# Antibody Fv designs against a YdhG-like domain-containing protein

The target is a YdhG-like domain-containing protein from Alphaproteobacteria.

Target sequence: MGKSQTVEEFLSALSHRRIDDIRALRRILLGVDPGVSERIKWNAPSFCWAGDDRITMRLHPGDRLELILHRGVKTKDASTFRFVDPTGRIEWAAPDRGVVRINDPEADIEELVALAKAWFAATA

Starting heavy and light chains, each numbered sequentially: VH: EVKLLESGGGLVQPGGSQKLSCAASGFPFDLYRMSWVRQAPGKGLEWIGEIRAVSGSVNYTPSLKDKFIISRDNAKNTLYLQMSKVRSEDTALYYCARKRGYYIDYWGQGTTLTVSS VL: DIVMTQAAFSNPVTLGTSASISCRSSKSLLSSDGKYALYWYLQKPGQSPQLLIYQASKRNSGVPDRFSSSGSGTDFTLRISRVEAEDVGVYYCAQGREGTLTFGGGTKLEIK

Folding the sequences together gives this model.
């Protein structure tokens, strides 16, 4: 047994108090564009665009639910990378790596779609 | 444009059962929580409950929990309200409502249930 | 349970003057995210309710700026400057804290 889990298999086995919010957030992110795909990365659902992971959930510790906005696993030169945050909600760890805390994804559907579209476009 | 169209009202005898429907269009129905709210004649608004978009979990007003069943069919963009053992106090206008997190941002026109004696 | 209290009638107002509608909750409506779970709805005669104010102070899209709301904790006020004939109706406050939605009894706005 060395096969990767699907996102659905991972979620079905997950013990997390915010599982309903996680499933809602997954549905929102998949709905951003038909070209978005999903896999498990860093022990969490990850959403891929243009051949690489770009938005990955952070679910630990506890009841944490965050989106990590990033440009994949390999470090890239960010000295000229610029992104205009349409939500004002990103907590930046680096010029091209940010964190968004999720309280209620069903309250923020349009904002989350807009953020994901902008991030995918900027990192394509 | 968001549209919510309720149906299934009408005249029902006391002790009977009824199922109301709400056809939704103009938005991605499977991303939004939905609610039912009722308004008895000359009275205020009473929230019945909400149903989550993906999980289908339902949260009811506690005093109404055993009378109503809220369900949804995301493939048909339809919300349902099943009622049982209706009484004259259940006579009301029943609204379908879209939730945005914790509040309602769109309301249907309502369908009237009348419980005759 | 959180109880929402409103007077059934506002003082009658003359067109073009200001009106205020009060709402009290039995518990604080401050949510863990720092936002107030307090909402205002207008039901015009013969119509469905419509959202006016969310999160205690934010106007819904298309709501005129003569509508405003203030308050904190348990006490909230909807203000209508320059009242127009189309503002007639019943105003409901509602709370959404803790996963339920509870409406006040409604306040009827009357014009002299």
């Amino acid at each position: 047994m060395g096969k990767s889990q699907t996102v659905e298999e991972f979620l079905s086995a997950l013990s997390h108090r915010r599982i309903d919010d996680i499933r809602a957030l997954r549905r929102i992110l998949l709905g951003v564009d038909p070209g978005v795909s999903e896999r498990i990365k860093w022990n969490a659902p990850s959403f891929c665009w243009a051949g690489d992971d770009r938005i990955t959930m952070r679910l630990h510790p506890g009841d944490r639910l965050e989106l990590i906005l990033h440009r994949g696993v390999k470090t890239k030169d960010a000295s000229t990378f610029r992104f205009v945050d349409p939500t004002g909600r990103i907590e930046w760890a680096a010029p091209d790596r940010g964190v968004v805390r999720i309280n209620d994804p069903e309250a923020d559907i349009e904002e989350l779609v807009a953020l994901a579209k902008a991030w995918f476009a900027a990192t394509a | 444009e968001v549209k919510l169209l309720e149906s299934g009202g009408g005249l029902v005898q006391p002790g009977g059962s009824q199922k109301l429907s709400c056809a939704a269009s103009g938005f991605p129905f499977d991303l939004y929580r939905m609610s039912w709210v009722r308004q008895a004649p000359g009275k205020g608004l009473e929230w019945i409950g909400e149903i989550r978009a993906v999980s289908g979990s339902v949260n009811y007003t506690p005093s109404l929990k055993d009378k109503f069943i809220i369900s949804r069919d995301n493939a048909k963009n339809t919300l349902y309200l099943q009622m049982s053992k209706v009484r004259s106090e259940d006579t009301a206008l029943y609204y379908c409502a879209r939730k945005r997190g914790y509040y309602i941002d769109y309301w249907g026109q309502g369908t009237t249930l009348t419980v005759s004696s | 349970d959180i109880v929402m209290t409103q007077a059934a009638f506002s003082n009658p107002v003359t067109l073009g003057t200001s009106a205020s509608i009060s709402c009290r909750s039995s518990k604080s409506l401050l949510s863990s995210d720092g936002k107030y779970a307090l909402y205002w709805y207008l039901q015009k005669p013969g119509q469905s309710p419509q959202l006016l104010i969310y999160q205690a102070s934010k106007r819904n899209s298309g709501v005129p700026d003569r509508f405003s709301s203030s308050g904190s904790g348990t006490d909230f006020t909807l203000r209508i400057s320059r009242v127009e004939a189309e503002d007639v109706g019943v105003y409901y406050c509602a709370q959404g804290r803790e996963g339920t939605l509870t409406f006040g009894g409604g306040t009827k706005l009357e014009i002299k």

Every structure and binding outcome here comes from computation, and nothing has been measured.

## Heavy CDR1 and CDR3

Trial 1 makes the replacement heavy Y32E in CDR1, where the tyrosine rests against target I109 and hydrogen-bonds to target E110. This binder should bind far less avidly than the baseline, which is the starting design. It has no reliable modelled pose. Glutamate probably fails both to cover the isoleucine and to suit the negative charge of E110.

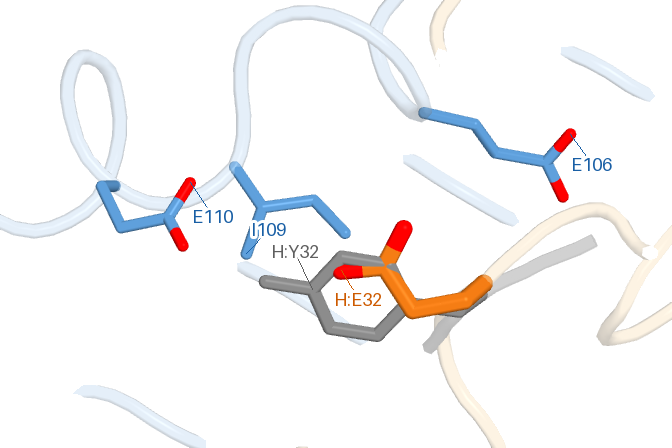
Heavy Y32E near target I109 and E110, with the old side chain gray, the new one orange and target residues blue. Here and below, any dashes link polar atoms that lie close in one sampled model; a bond that most other predictions lack is treated as absent in the text.

Trial 2 combines heavy R33L, R100Y and G101N. Heavy R33, in CDR1, forms salt bridges with target D104 and E106. In CDR3, heavy R100 pairs with target E110, lies against target A107 and bonds to its backbone, while heavy G101 makes a backbone-to-backbone hydrogen bond with target E106. The variant is predicted to bind much less tightly. Its placement is uncertain, though removing positive charge opposite an acidic surface plausibly contributes.

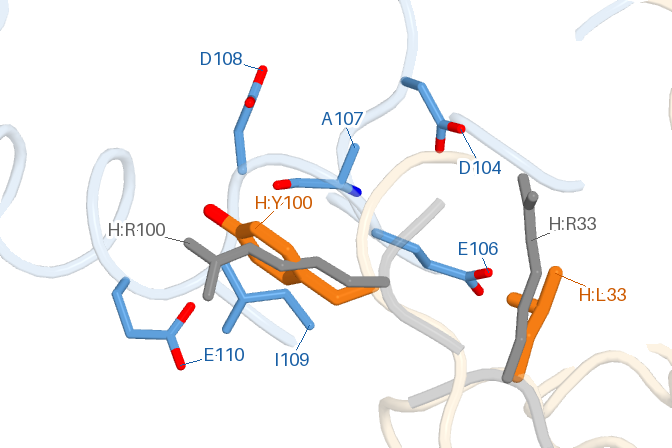
Heavy R100Y and R33L, overlaid on the baseline pose, near target D104, E106, A107 and E110.

Trial 3 brings together heavy L31I, R33S and G101F. Heavy L31 nestles against target R27, I28 and I109, heavy R33 pairs with target D104 and E106, and heavy G101 bonds to the E106 backbone. With these replacements, binding would probably be severely compromised. No dependable pose emerges, and the loss cannot be assigned to any one of them.

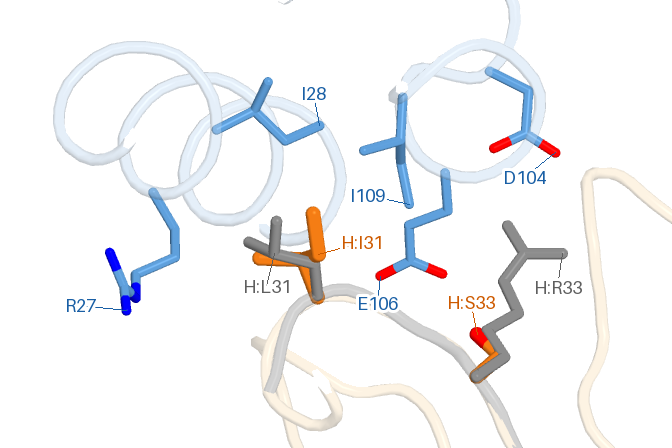
Heavy L31I and R33S, overlaid on the baseline pose, near target R27, I28, D104, E106 and I109.

Trial 4 tests heavy G101A alone, adding a methyl group at the backbone bond to target E106. The binder should bind far less avidly than the baseline. Alanine touches target A107, but the backbone bond disappears, as does the packing of heavy R100 on A107 and heavy Y102 on target D104. The loop may need glycine's flexibility or close approach to sit properly.

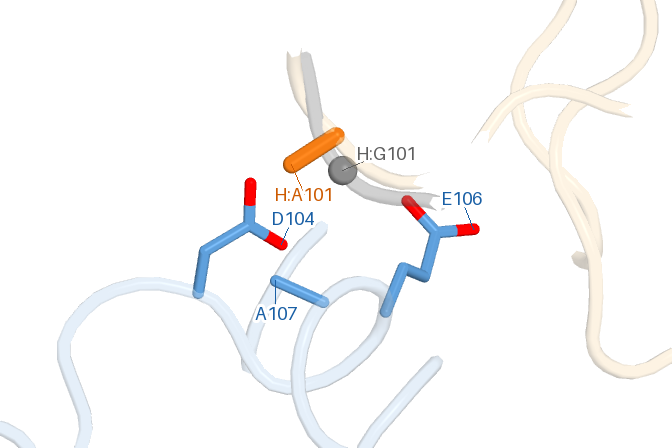
Heavy G101A beside target D104, E106 and A107.

Trial 5, heavy G101T, puts a branched, polar side chain at the same E106 contact. The variant is expected to bind less tightly than the baseline. The same contacts vanish as with alanine, but threonine leans on target D104 and hydrogen-bonds to it. That compensation may explain why the larger residue costs less.

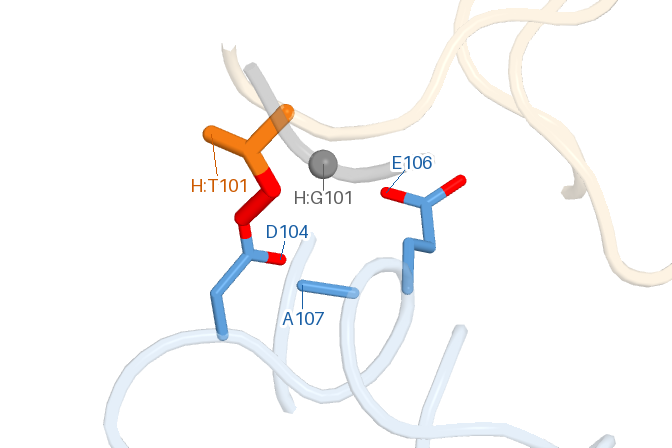
Heavy G101T beside target D104, E106 and A107.

## Heavy CDR2 and the neighbouring loops

Trial 6 combines heavy Y32A, S55A and S57A. The tyrosine contacts target I109 and E110, and both CDR2 serines hydrogen-bond to target D20 on a helix. These replacements would probably weaken binding greatly. The model finds no trustworthy pose. Alanine offers neither a ring nor a hydroxyl, but the trial cannot separate those losses.

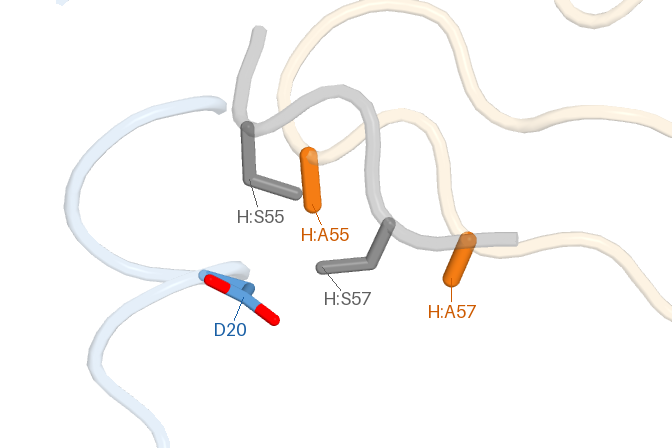
Heavy S55A and S57A beside target D20.

Trial 7 is heavy A53G, at a CDR2 residue that only grazes target E106. This binder should bind more avidly, and it becomes the baseline. Glycine also just grazes E106, so the contacts do not explain the gain. A freer backbone may help the loop settle.

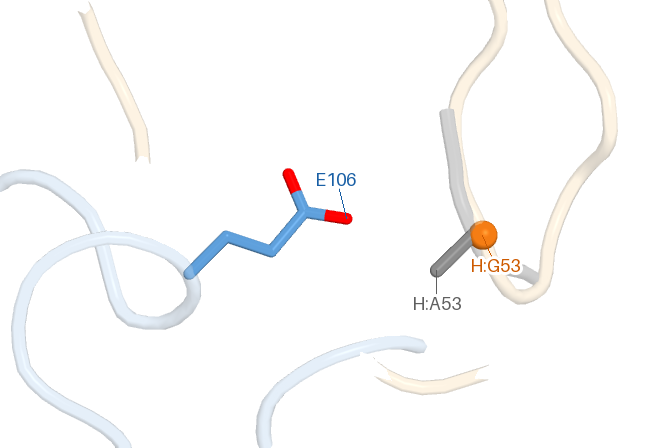
Heavy A53G beside target E106.

Trial 8 makes heavy R33N, R100N and G101L, replacing the arginines that pair with target D104, E106 and E110 and the glycine bonded to E106. Predicted binding is much weaker than the baseline's. No pose can be trusted. Neutral asparagines cannot form salt bridges, although losing the glycine could be enough by itself.

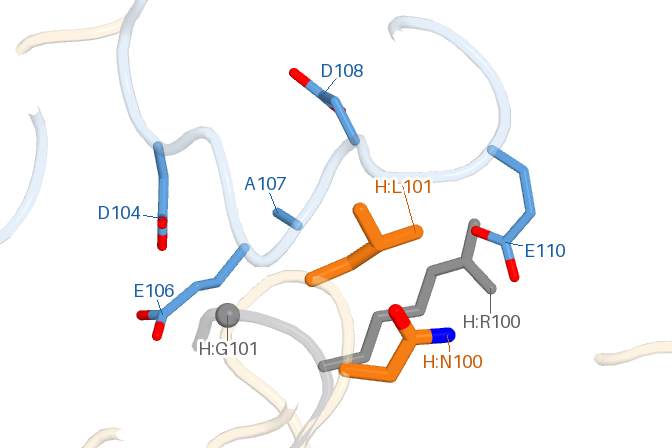
Heavy G101L and R100N, overlaid on the baseline pose, near target D104, E106, A107 and E110.

## The aromatic positions and their surroundings

Trial 9 is heavy Y102L in CDR3. In the baseline, this tyrosine hydrogen-bonds to target N103 and lies against target D104, both in a loop. The replacement would probably leave binding about the same, and the baseline stays. Leucine merely brushes D104, which suggests that the tyrosine's contacts add little.

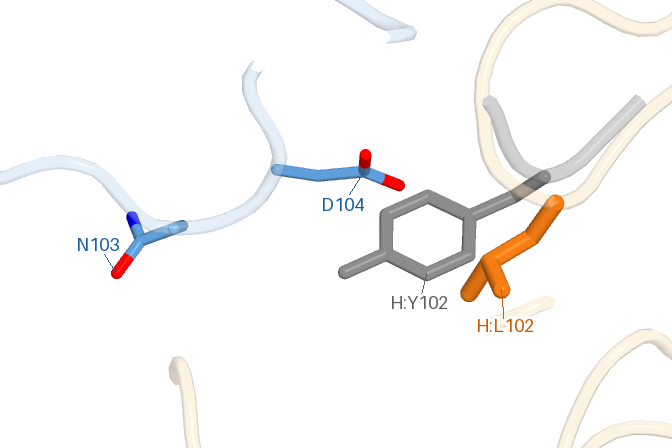
Heavy Y102L beside target N103 and D104.

Trial 10, heavy Y32W, enlarges the ring that covers target I109 and removes the hydroxyl bonded to target E110. The binder should bind about as avidly as the baseline, so the tyrosine is kept. Tryptophan packs against both residues without the hydrogen bond. Aromatic coverage appears to matter more here than that bond.

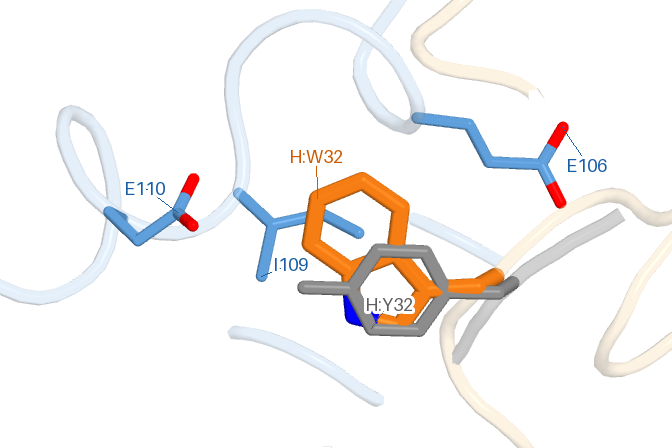
Heavy Y32W beside target E106, I109 and E110.

Trial 11 combines heavy Y32I, R100E and G101N, altering the ring on target I109, the salt bridge to target E110 and the glycine at target E106. The variant is predicted to bind far less tightly. Its pose is unresolved. Placing glutamate opposite E110 is likely unfavorable, but the other replacements may matter as much.

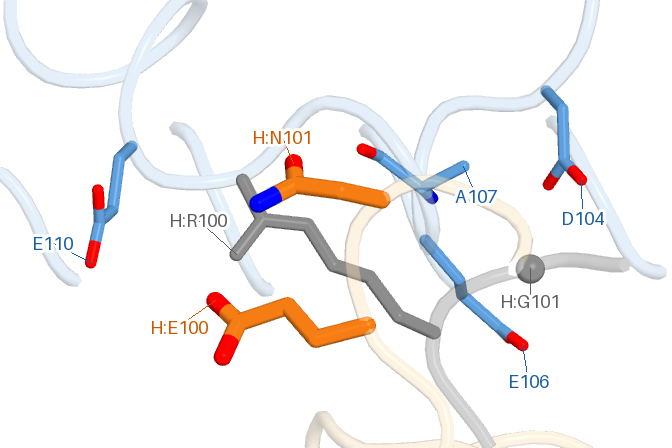
Heavy R100E and G101N near target D104, E106, A107 and E110.

## The D20 and N103 sides of the site

Trial 12 is heavy S55M, at a serine that sits against target D20 and hydrogen-bonds to it. Binding would probably be badly compromised. Methionine touches target D20 and R23 without the hydrogen bond, and light D33 loses its bond to target N103. A long nonpolar chain seems ill-suited to the aspartate and may shift the whole Fv.

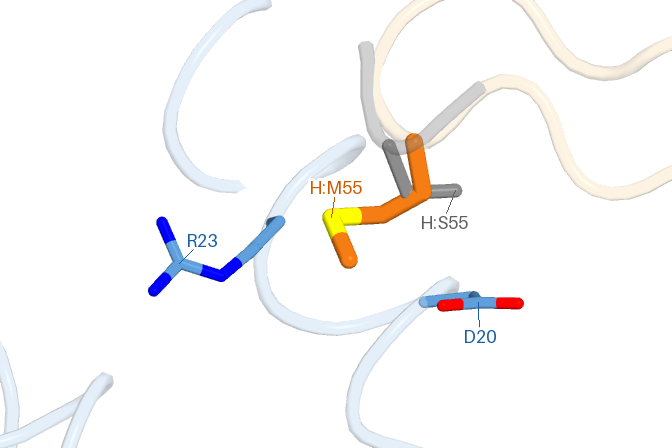
Heavy S55M beside target D20 and R23.

Trial 13 joins heavy S55Y and R100Y with light S32H in CDR1. The old residues respectively bond to target D20, contact target A107 and E110, and skim target N103. This binder should bind far less avidly than the baseline.

Heavy Y55 only packs against D20, and light H32 makes no lasting contact. Heavy Y100 rests on target A107 and D108 and bonds to the backbone of A107, I109 and E110, while heavy Y102 gains a bond to target D104. However, the E110 salt bridge goes, as do the bonds from heavy Y32 to E110 and heavy S57 to D20. Disruption at D20 would fit trial 12, but is not isolated here.

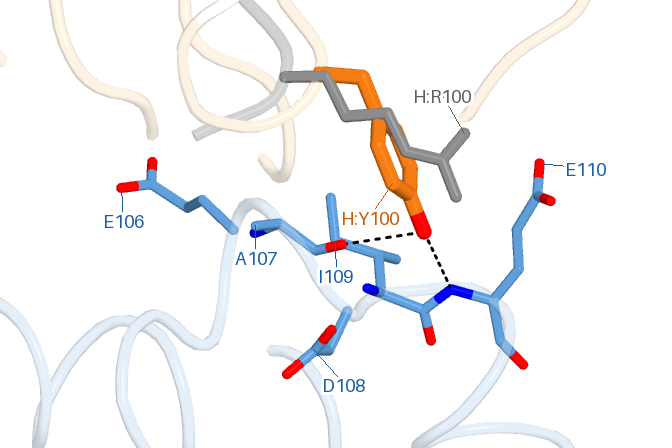
Heavy R100Y near target A107, D108, I109 and E110.

Trial 14, heavy Y102W, replaces the tyrosine that contacts target N103 and D104. The variant is expected to bind about as tightly as the baseline, which is retained. Tryptophan hardly reaches D104, and light D33 loses its bond to N103. As with leucine, this position appears tolerant.

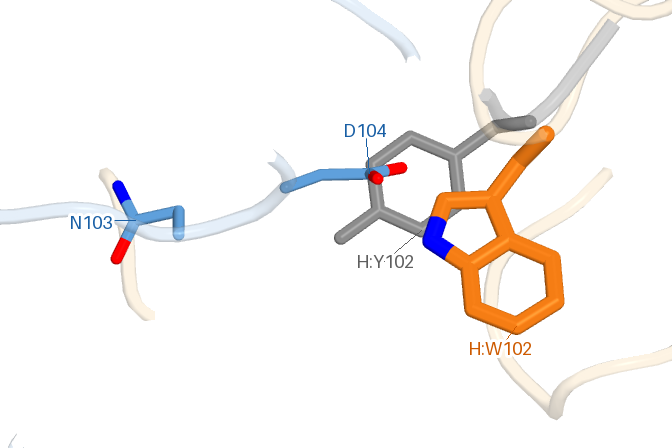
Heavy Y102W beside target N103 and D104.

Trial 15 combines heavy R100K and Y102S with light D33E. Heavy R100 contacts target A107 and E110, heavy Y102 contacts target N103 and D104, and light D33, in CDR1, touches and hydrogen-bonds to N103. Together, the replacements would probably improve binding, and this variant becomes the baseline.

Lysine keeps the A107 contact and positive charge but not the salt bridge. Serine scarcely touches D104, and glutamate preserves the N103 interactions. No new contact explains the gain, and no single replacement can take the credit.

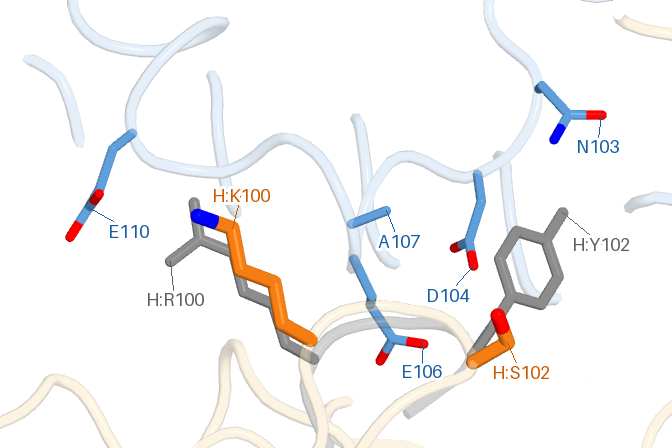
Heavy R100K and Y102S near target N103, D104, A107 and E110.

## The interface as a whole

The best design carries heavy A53G, R100K and Y102S and light D33E. It is predicted to bind far more strongly than the starting design, with a confidently modelled interface in which heavy G53 now bonds to target E106 through its own backbone.

Final sequences: VH: EVKLLESGGGLVQPGGSQKLSCAASGFPFDLYRMSWVRQAPGKGLEWIGEIRGVSGSVNYTPSLKDKFIISRDNAKNTLYLQMSKVRSEDTALYYCARKKGSYIDYWGQGTTLTVSS VL: DIVMTQAAFSNPVTLGTSASISCRSSKSLLSSEGKYALYWYLQKPGQSPQLLIYQASKRNSGVPDRFSSSGSGTDFTLRISRVEAEDVGVYYCAQGREGTLTFGGGTKLEIK

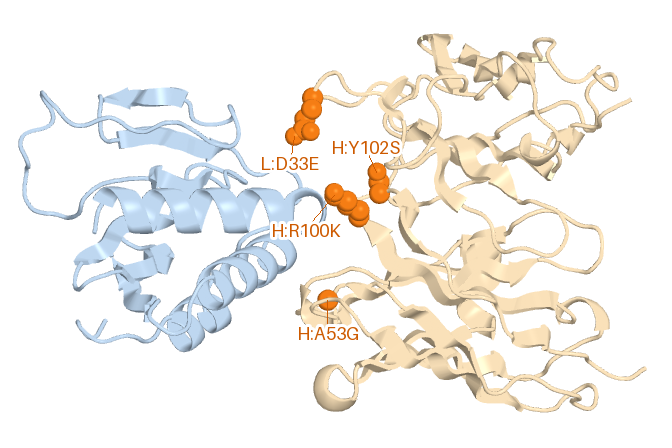
The final complex, with the target pale blue, the binder pale orange and side chains that differ from the start as orange spheres.

The predictions favor positive and hydrogen-bonding groups facing this largely acidic site. Heavy R33 pairs with target D104 and E106, heavy R52 with target D21 and E106, and heavy D30 with target R27, though none was tested alone. Heavy L31, V54 and an aromatic ring at heavy 32 supply packing around target R27 and I109.

They also favor glycine at heavy 53 and 101, and small hydroxyl side chains at heavy 55 and 57 for target D20. The best design keeps a positive residue at heavy 100 and a carboxylate at light 33 for target N103, while heavy 102 accepts varied side chains. The predictions argue against glutamate at heavy 32, bulk at heavy 55, any side chain at heavy 101, and combinations that strip positive charge from heavy 33 or 100.